Side-chain changes in a minibinder against the type VI secretion lipoprotein VasD

The target was VasD from a Candidatus Manganitrophaceae bacterium, possibly a single domain of it: MLLLVVLMISACANKQIRLAVETSKQLNQGESGMALPLVVRVYQLRNKDRLEQADFQSLWKNDQDVLGDDLVDRREFTLHPNAKKLIEVDRIEGAEYVAIMGLFRRPDDQNKWREIHLLKGWGLTRRLMKIEAYDRKIEIVDY

The starting design was a 65-residue minibinder: MSIYERLYEMAREEYEEEYGEDGDFDPDDSYDKAFLVYYFYDKHPDILEEYGITVDELFSYFLSQ

The site covered target strand residues Leu38, Val39, Arg41, Glu76 and Thr78, helix residues Trp60 and Lys61, and loops carrying Asn28, Glu31, Met34 through Pro37, His80 and Leu103 through Arg105. The binder faced it mainly with its second and fourth helices. All structures and binding outcomes here were computed, and none was measured in the lab. Each round altered the running best, which at first was the starting design.

In round 1, following the change of binder tyrosine 31 to methionine, the complex showed about the same predicted binding. Tyr31, in the second helix, had rested against target Phe56, Trp60 and Leu103 and hydrogen bonded to the backbone of Phe104. Methionine is hydrophobic but has no hydroxyl. The variant could not be placed reliably on the target, and the change was not kept.

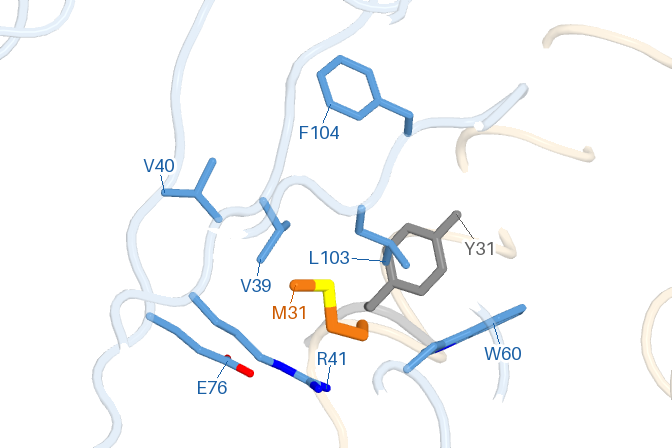
Tyrosine 31 to methionine near target Trp60, Leu103 and Phe104, with the old side chain gray, the new one orange and target residues blue. These views use one predicted model apiece and draw its polar contacts as dashes; the text goes by what most predictions agree on, which may be fewer bonds.

For the aspartate 56 to asparagine variant in round 2, predicted affinity stayed about level with the running best. Asp56, in the fourth helix, had only grazed target Pro37 and His80, so it may have had little to lose. The variant's placement was uncertain, and the starting design stayed.

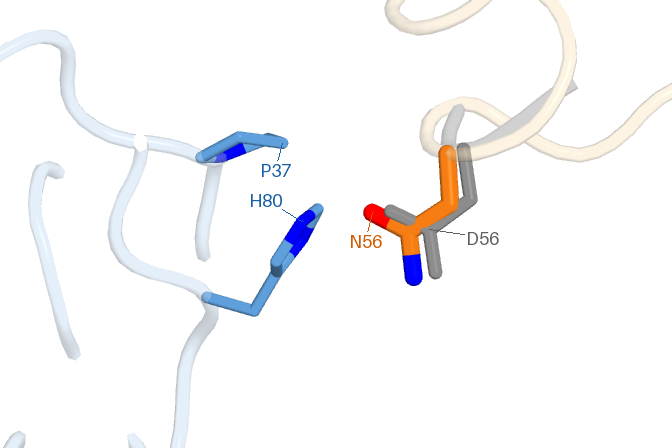
Aspartate 56 to asparagine beside target Pro37 and His80.

Round 3 combined tyrosine 31 to glutamine, phenylalanine 35 to valine and aspartate 56 to asparagine, which worsened predicted binding. Binder Tyr31 and Phe35 had both leaned on target Trp60. A polar side chain and a small one plausibly covered that ring less well, but no dependable structure showed it, and the set was dropped.

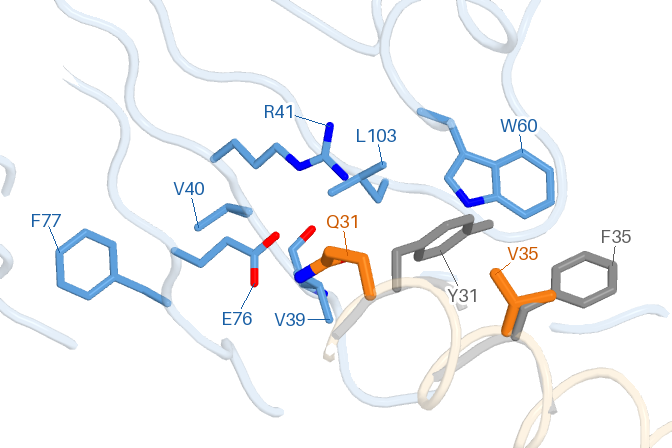
Tyrosine 31 to glutamine and phenylalanine 35 to valine, overlaid on the earlier pose near target Val39, Trp60 and Leu103.

Following tyrosine 61 to phenylalanine in round 4, modelled binding was essentially unchanged. This fourth-helix residue had no lasting contact with the target, so its hydroxyl probably contributed little there. The new binding mode was unresolved, and Tyr61 stayed.

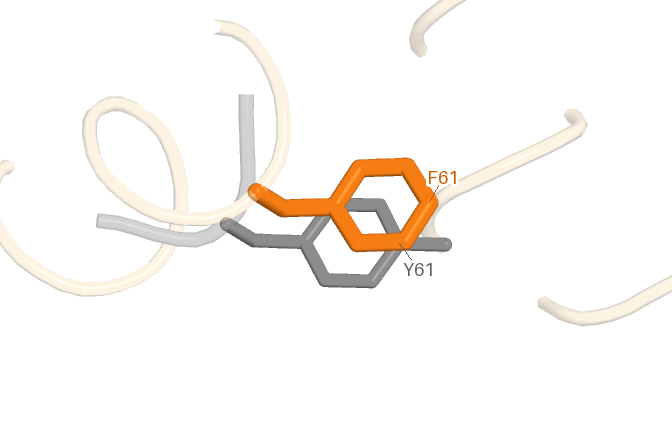
Tyrosine 61 to phenylalanine, with no target residue close enough to draw.

For the serine 60 to aspartate variant in round 5, computed affinity held roughly level. Ser60, in the fourth helix, had no steady partner, whereas Asp60 hydrogen bonded to target His80, as binder Asp56 now did too. Meanwhile binder Tyr15 lost its hydrogen bond to target Lys61, and binder Asp29 its salt bridge to target Arg41. Gains and losses may have cancelled, and the change was not adopted.

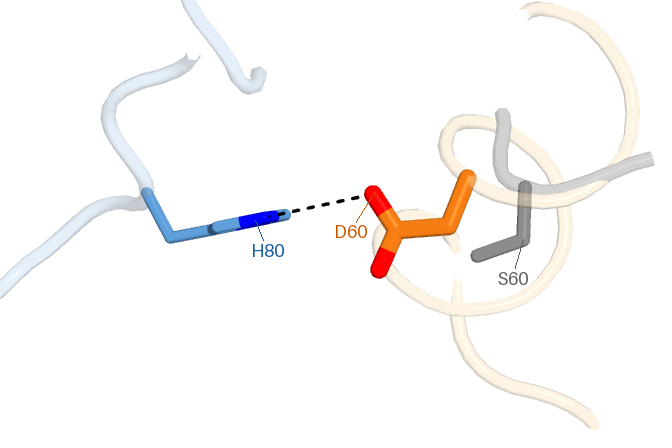
Serine 60 to aspartate beside target His80.

Round 6 brought aspartate 29 to asparagine, aspartate 32 to phenylalanine and aspartate 42 to leucine, which left predicted binding about where it was. These aspartates had formed salt bridges with target Arg41, Lys61 and Arg105, respectively. The binder now sat differently: Asn29 and Phe32 had no regular partners, while Leu42 lay against target Val39 and Trp60 and hydrogen bonded to Trp60 through its own backbone. Since the pose had changed, the tie said little about the original bridges. The running best remained.

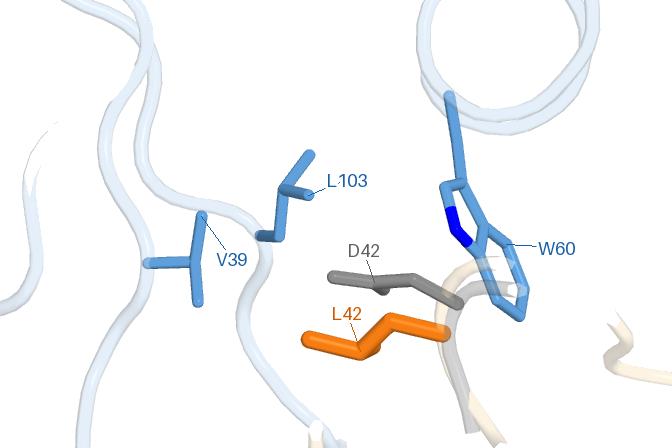
Aspartate 42 to leucine near target Val39, Trp60 and Leu103, with the old binder overlaid on the new pose.

Following phenylalanine 59 to methionine in round 7, the complex showed impaired predicted binding. Phe59, in the fourth helix, had pressed against target Pro37 and Thr78. Aromatic rings stack well on proline, and a flexible methionine probably matched that surface less well, though its position was uncertain. Phe59 stayed.

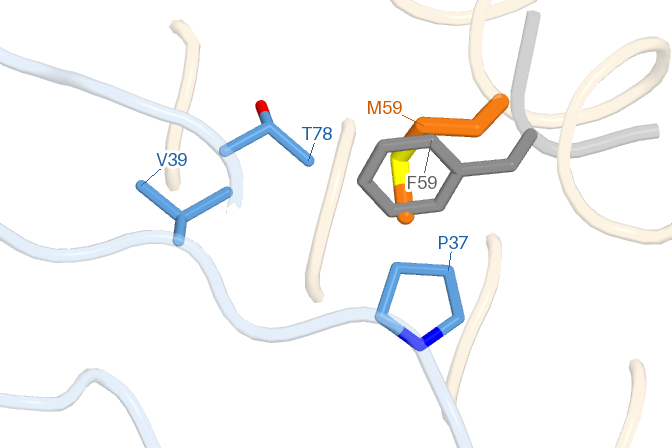
Phenylalanine 59 to methionine near target Pro37, Val39 and Thr78.

For the round 8 variant, with tyrosine 31 to tryptophan, phenylalanine 35 to tyrosine and tyrosine 41 to serine, predicted affinity fell. Larger rings might have crowded target Trp60, and serine was probably too short to replace binder Tyr41 against target Met34. No clear structure emerged to separate these explanations, and the set was discarded.

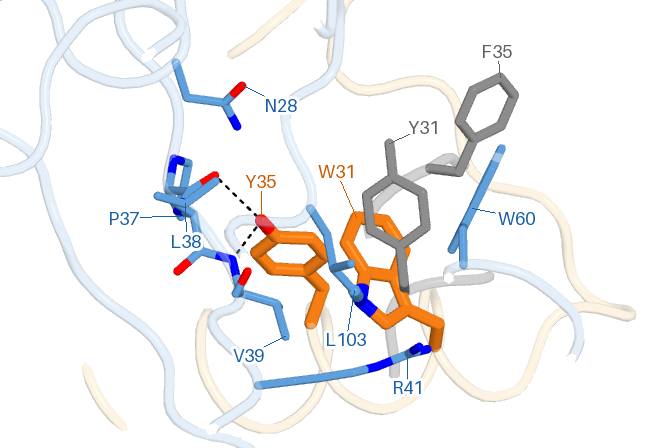
Tyrosine 31 to tryptophan and phenylalanine 35 to tyrosine near target Val39, Trp60 and Leu103.

Round 9 changed tyrosine 38 to leucine, which weakened modelled binding. From the second helix, Tyr38 had nestled against target Leu36 and Arg105 and hydrogen bonded to Asn28 and the backbone of Pro37. Leucine offers neither the flat ring nor the hydroxyl, a likely reason for the loss. It gave no reliable pose and was not kept.

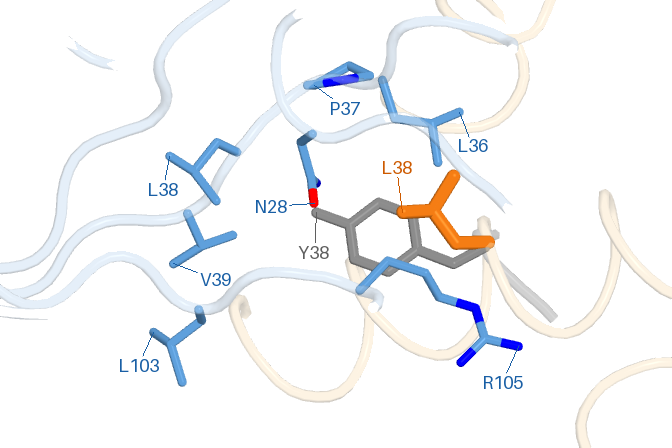
Tyrosine 38 to leucine, overlaid on the earlier pose near target Asn28, Leu36, Pro37 and Arg105.

Following tyrosine 31 to glutamate, phenylalanine 35 to alanine and leucine 63 to alanine in round 10, computed binding declined. Binder Leu63 had only brushed target Thr78, so removing both rings and adding a charge near target Trp60 seemed the likelier cause. With the variant's placement unsettled, that remained a guess, and nothing was carried forward.

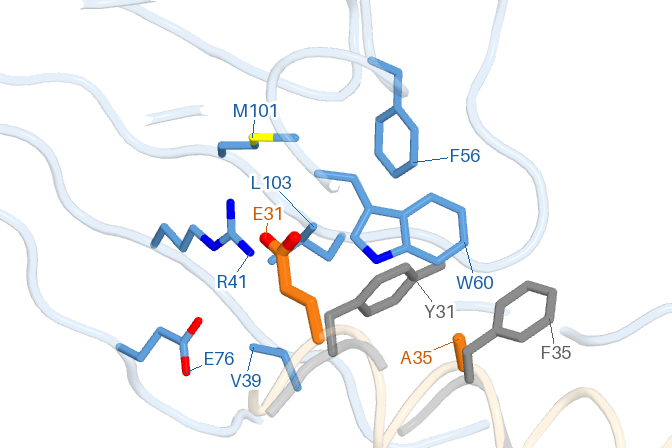
Tyrosine 31 to glutamate and phenylalanine 35 to alanine, overlaid on the earlier pose near target Phe56, Trp60 and Leu103.

For round 11, with aspartate 29 to glycine, phenylalanine 35 to tyrosine and aspartate 42 to asparagine, expected affinity fell below the running best. Neutralizing binder Asp42 could have eased repulsion from target Glu31, but the set also removed the charges paired with target Arg41 and Arg105, and glycine may have loosened the binder's loop. The model was too uncertain to say which mattered, and the set was dropped.

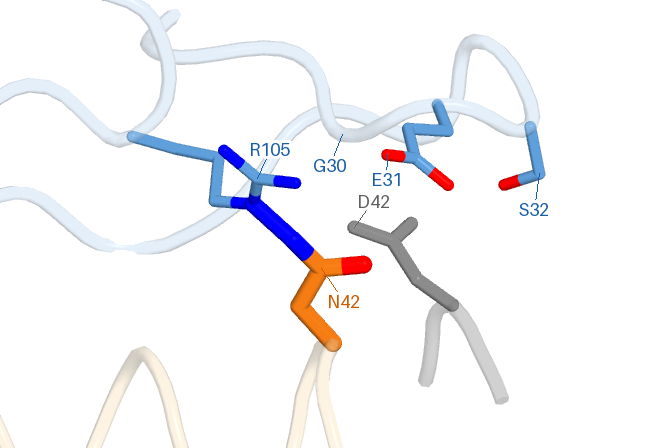
Aspartate 42 to asparagine near target Glu31 and Arg105.

Round 12 introduced aspartate 29 to glutamine, tyrosine 38 to methionine and valine 55 to tryptophan, which lowered predicted affinity. Methionine could not reproduce Tyr38's hydrogen bonds, glutamine lacked Asp29's charge, and tryptophan may have been too large where Val55 had skimmed target Met34 through Pro37. No trustworthy pose resulted, and the starting design stood.

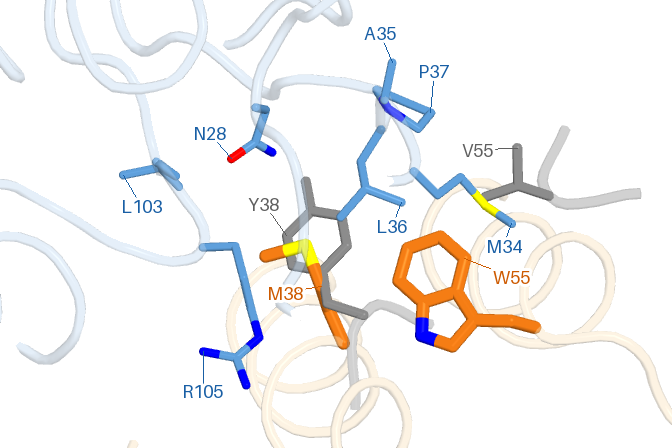
Tyrosine 38 to methionine and valine 55 to tryptophan near target Asn28, Met34, Leu36 and Pro37.

Following tyrosine 38 to glutamate in round 13, the complex showed poorer predicted binding. An acid might in principle have paired with target Arg105, but no convincing arrangement appeared, and Tyr38 stayed. Together with the leucine result, this suggested that neither charge nor hydrophobicity alone replaced a ring with a polar tip.

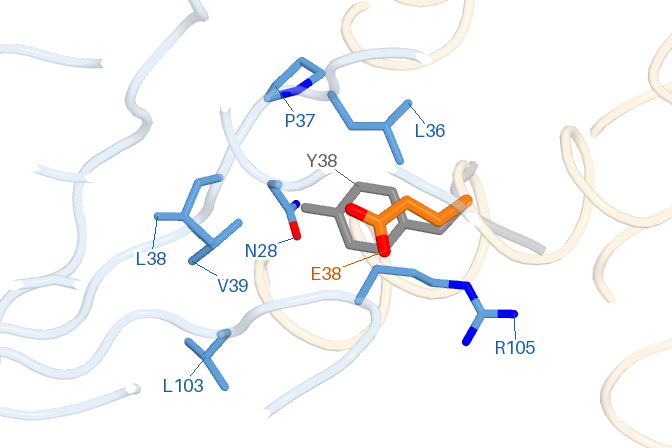
Tyrosine 38 to glutamate, overlaid on the earlier pose near target Asn28, Leu36 and Arg105.

For the round 14 variant, with phenylalanine 35 to isoleucine, aspartate 56 to asparagine and serine 60 to aspartate, predicted affinity rose sharply, making it the running best. Ile35 kept the contact with target Trp60, while Asn56 settled against target His80 and Asp60 hydrogen bonded to that histidine. Binder Asp29 gained a hydrogen bond to target Trp60 and no longer sat near the like charge of target Glu76. Binder Ser30 and Tyr31 gained packing against target Val39 and Phe104, respectively, although binder Tyr15 and Asp42 lost hydrogen bonds.

The changes at 56 and 60 had each been neutral alone. Perhaps Asn56 let Asp60 engage the histidine without another acid a helical turn away, but Ile35 was never tested alone, so the credit belonged to the combination.

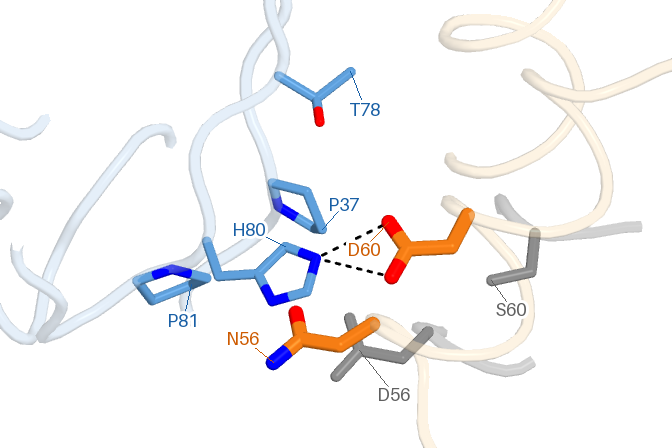
Aspartate 56 to asparagine and serine 60 to aspartate near target Pro37, Thr78, His80 and Pro81.

Round 15 changed phenylalanine 59 to tyrosine, which greatly worsened modelled binding. In the running best, Phe59 lay against target Pro37, Leu38 and Thr78. The added hydroxyl may have lacked room or a partner, though the variant could not be positioned with confidence. With methionine also unfavorable, the spot appeared to suit a plain aromatic ring, and Phe59 stayed.

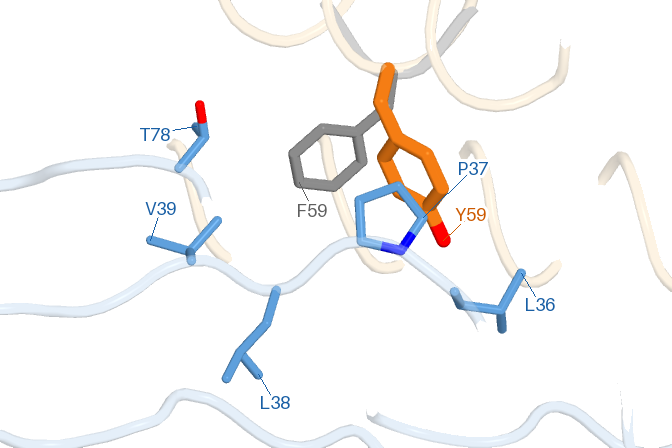
Phenylalanine 59 to tyrosine, overlaid on the earlier pose near target Pro37, Leu38 and Thr78.

Following tyrosine 31 to methionine in round 16, the complex showed improved predicted binding, and this became the running best. Met31 retained contact with target Trp60 and Leu103 but gave up Phe56 and Phe104, and binder Asp32 lost its hydrogen bond to target Trp60. Those losses did not explain the gain. The same change had been neutral in round 1, so its value apparently depended on the round 14 changes.

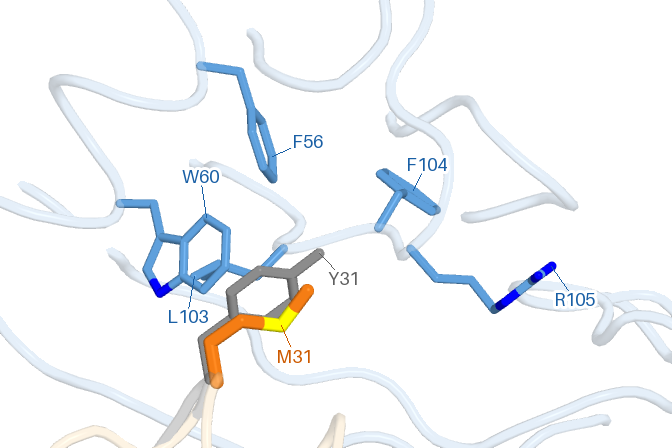
Tyrosine 31 to methionine near target Phe56, Trp60, Leu103 and Phe104.

For the aspartate 29 to serine variant in round 17, computed affinity fell steeply. Asp29 had hydrogen bonded to target Trp60 from a binder loop, whereas Ser29 scarcely reached it. A carboxylate is a good acceptor for the tryptophan ring's NH, and serine was probably too short to substitute. Asp29 was retained.

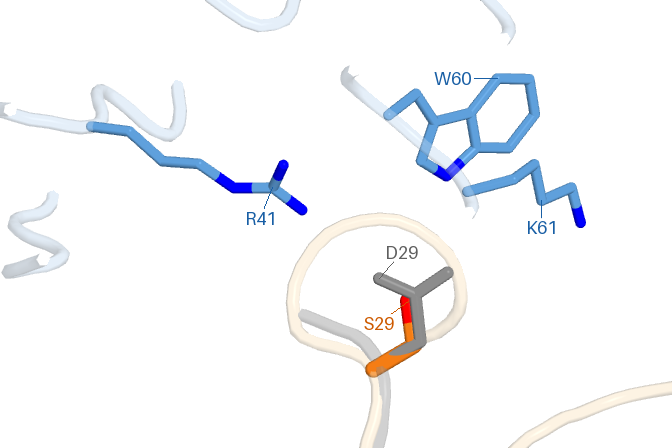
Aspartate 29 to serine near target Arg41, Trp60 and Lys61.

Round 18 combined methionine 31 to tyrosine, tyrosine 41 to phenylalanine and leucine 63 to isoleucine, which made predicted binding much worse. Undoing round 16 probably contributed. The set also removed the hydroxyl of Tyr41, which lay on target Met34 and Leu36, and reshaped a side chain that lightly touched target Val39 and Thr78. Their shares were unclear, as was the pose, and none was kept.

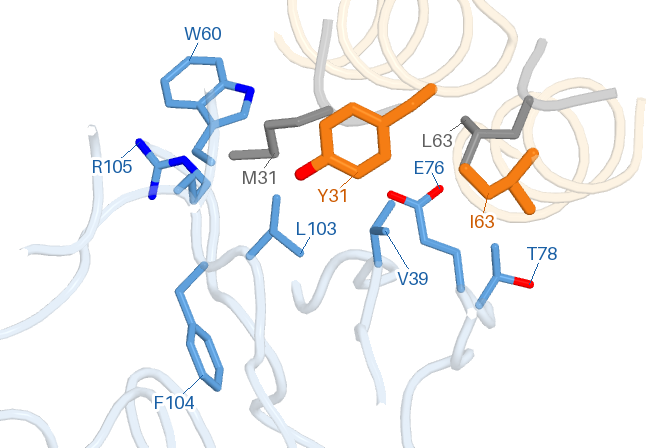
Methionine 31 to tyrosine and leucine 63 to isoleucine, overlaid on the earlier pose near target Val39, Trp60, Thr78 and Leu103.

Following aspartate 60 to serine in round 19, modelled binding was severely impaired. The change removed the carboxylate that had hydrogen bonded to target His80, and left no well-defined pose. Asp60 had added nothing overall in round 5, yet it mattered in this background and stayed.

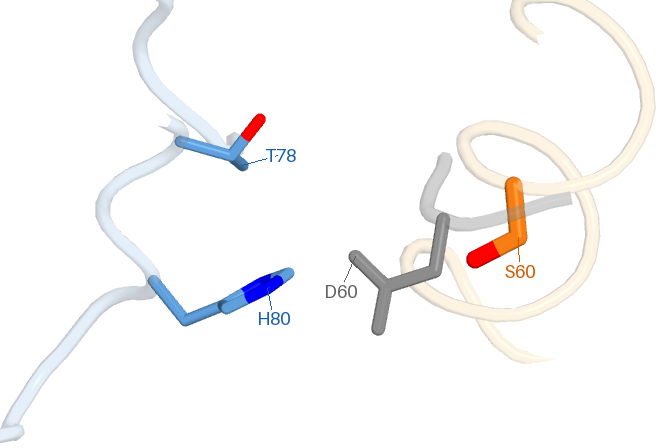
Aspartate 60 to serine near target Thr78 and His80.

The overall best was the round 16 design, carrying Met31, Ile35, Asn56 and Asp60. It had a confidently modelled interface and was predicted to bind far better than the start.

Its sequence was: MSIYERLYEMAREEYEEEYGEDGDFDPDDSMDKAILVYYFYDKHPDILEEYGITVNELFDYFLSQ

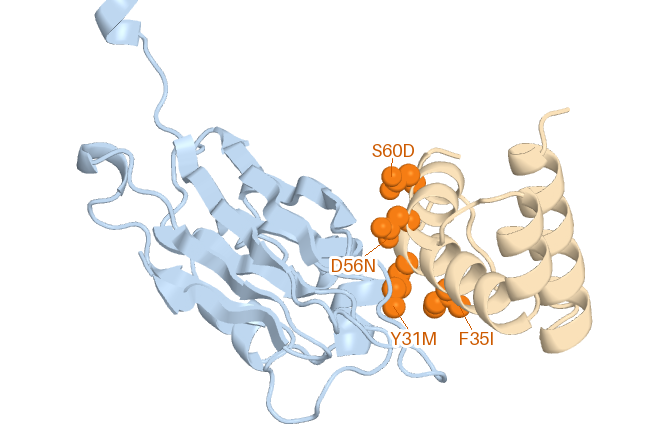
The final complex, with the target pale blue, the binder pale orange and side chains that differ from the start as orange spheres.

For this target, the predictions favored hydrophobic contacts bordered by well-placed hydrogen bonds. Around target Trp60, that meant nonpolar binder Met31 and Ile35, with Asp29 as an acceptor. At target His80, it meant neutral Asn56 beside acidic Asp60. The preferences at 31, 35, 56 and 60 emerged only in combination, so a neutral single change could be worth retesting. Binder Tyr38 supplied a ring and a hydroxyl among target Asn28, Leu36, Pro37 and Arg105, and binder Phe59 a plain ring over target Pro37 through Val39 and Thr78. Binder Ser30, Asp32, Tyr41 and Val55 also made contacts but were never varied alone. The predictions argued against giving up tyrosine at 38, putting a hydroxyl-bearing ring or a flexible chain at 59, and trimming the final design's Asp29 or Asp60 to serine.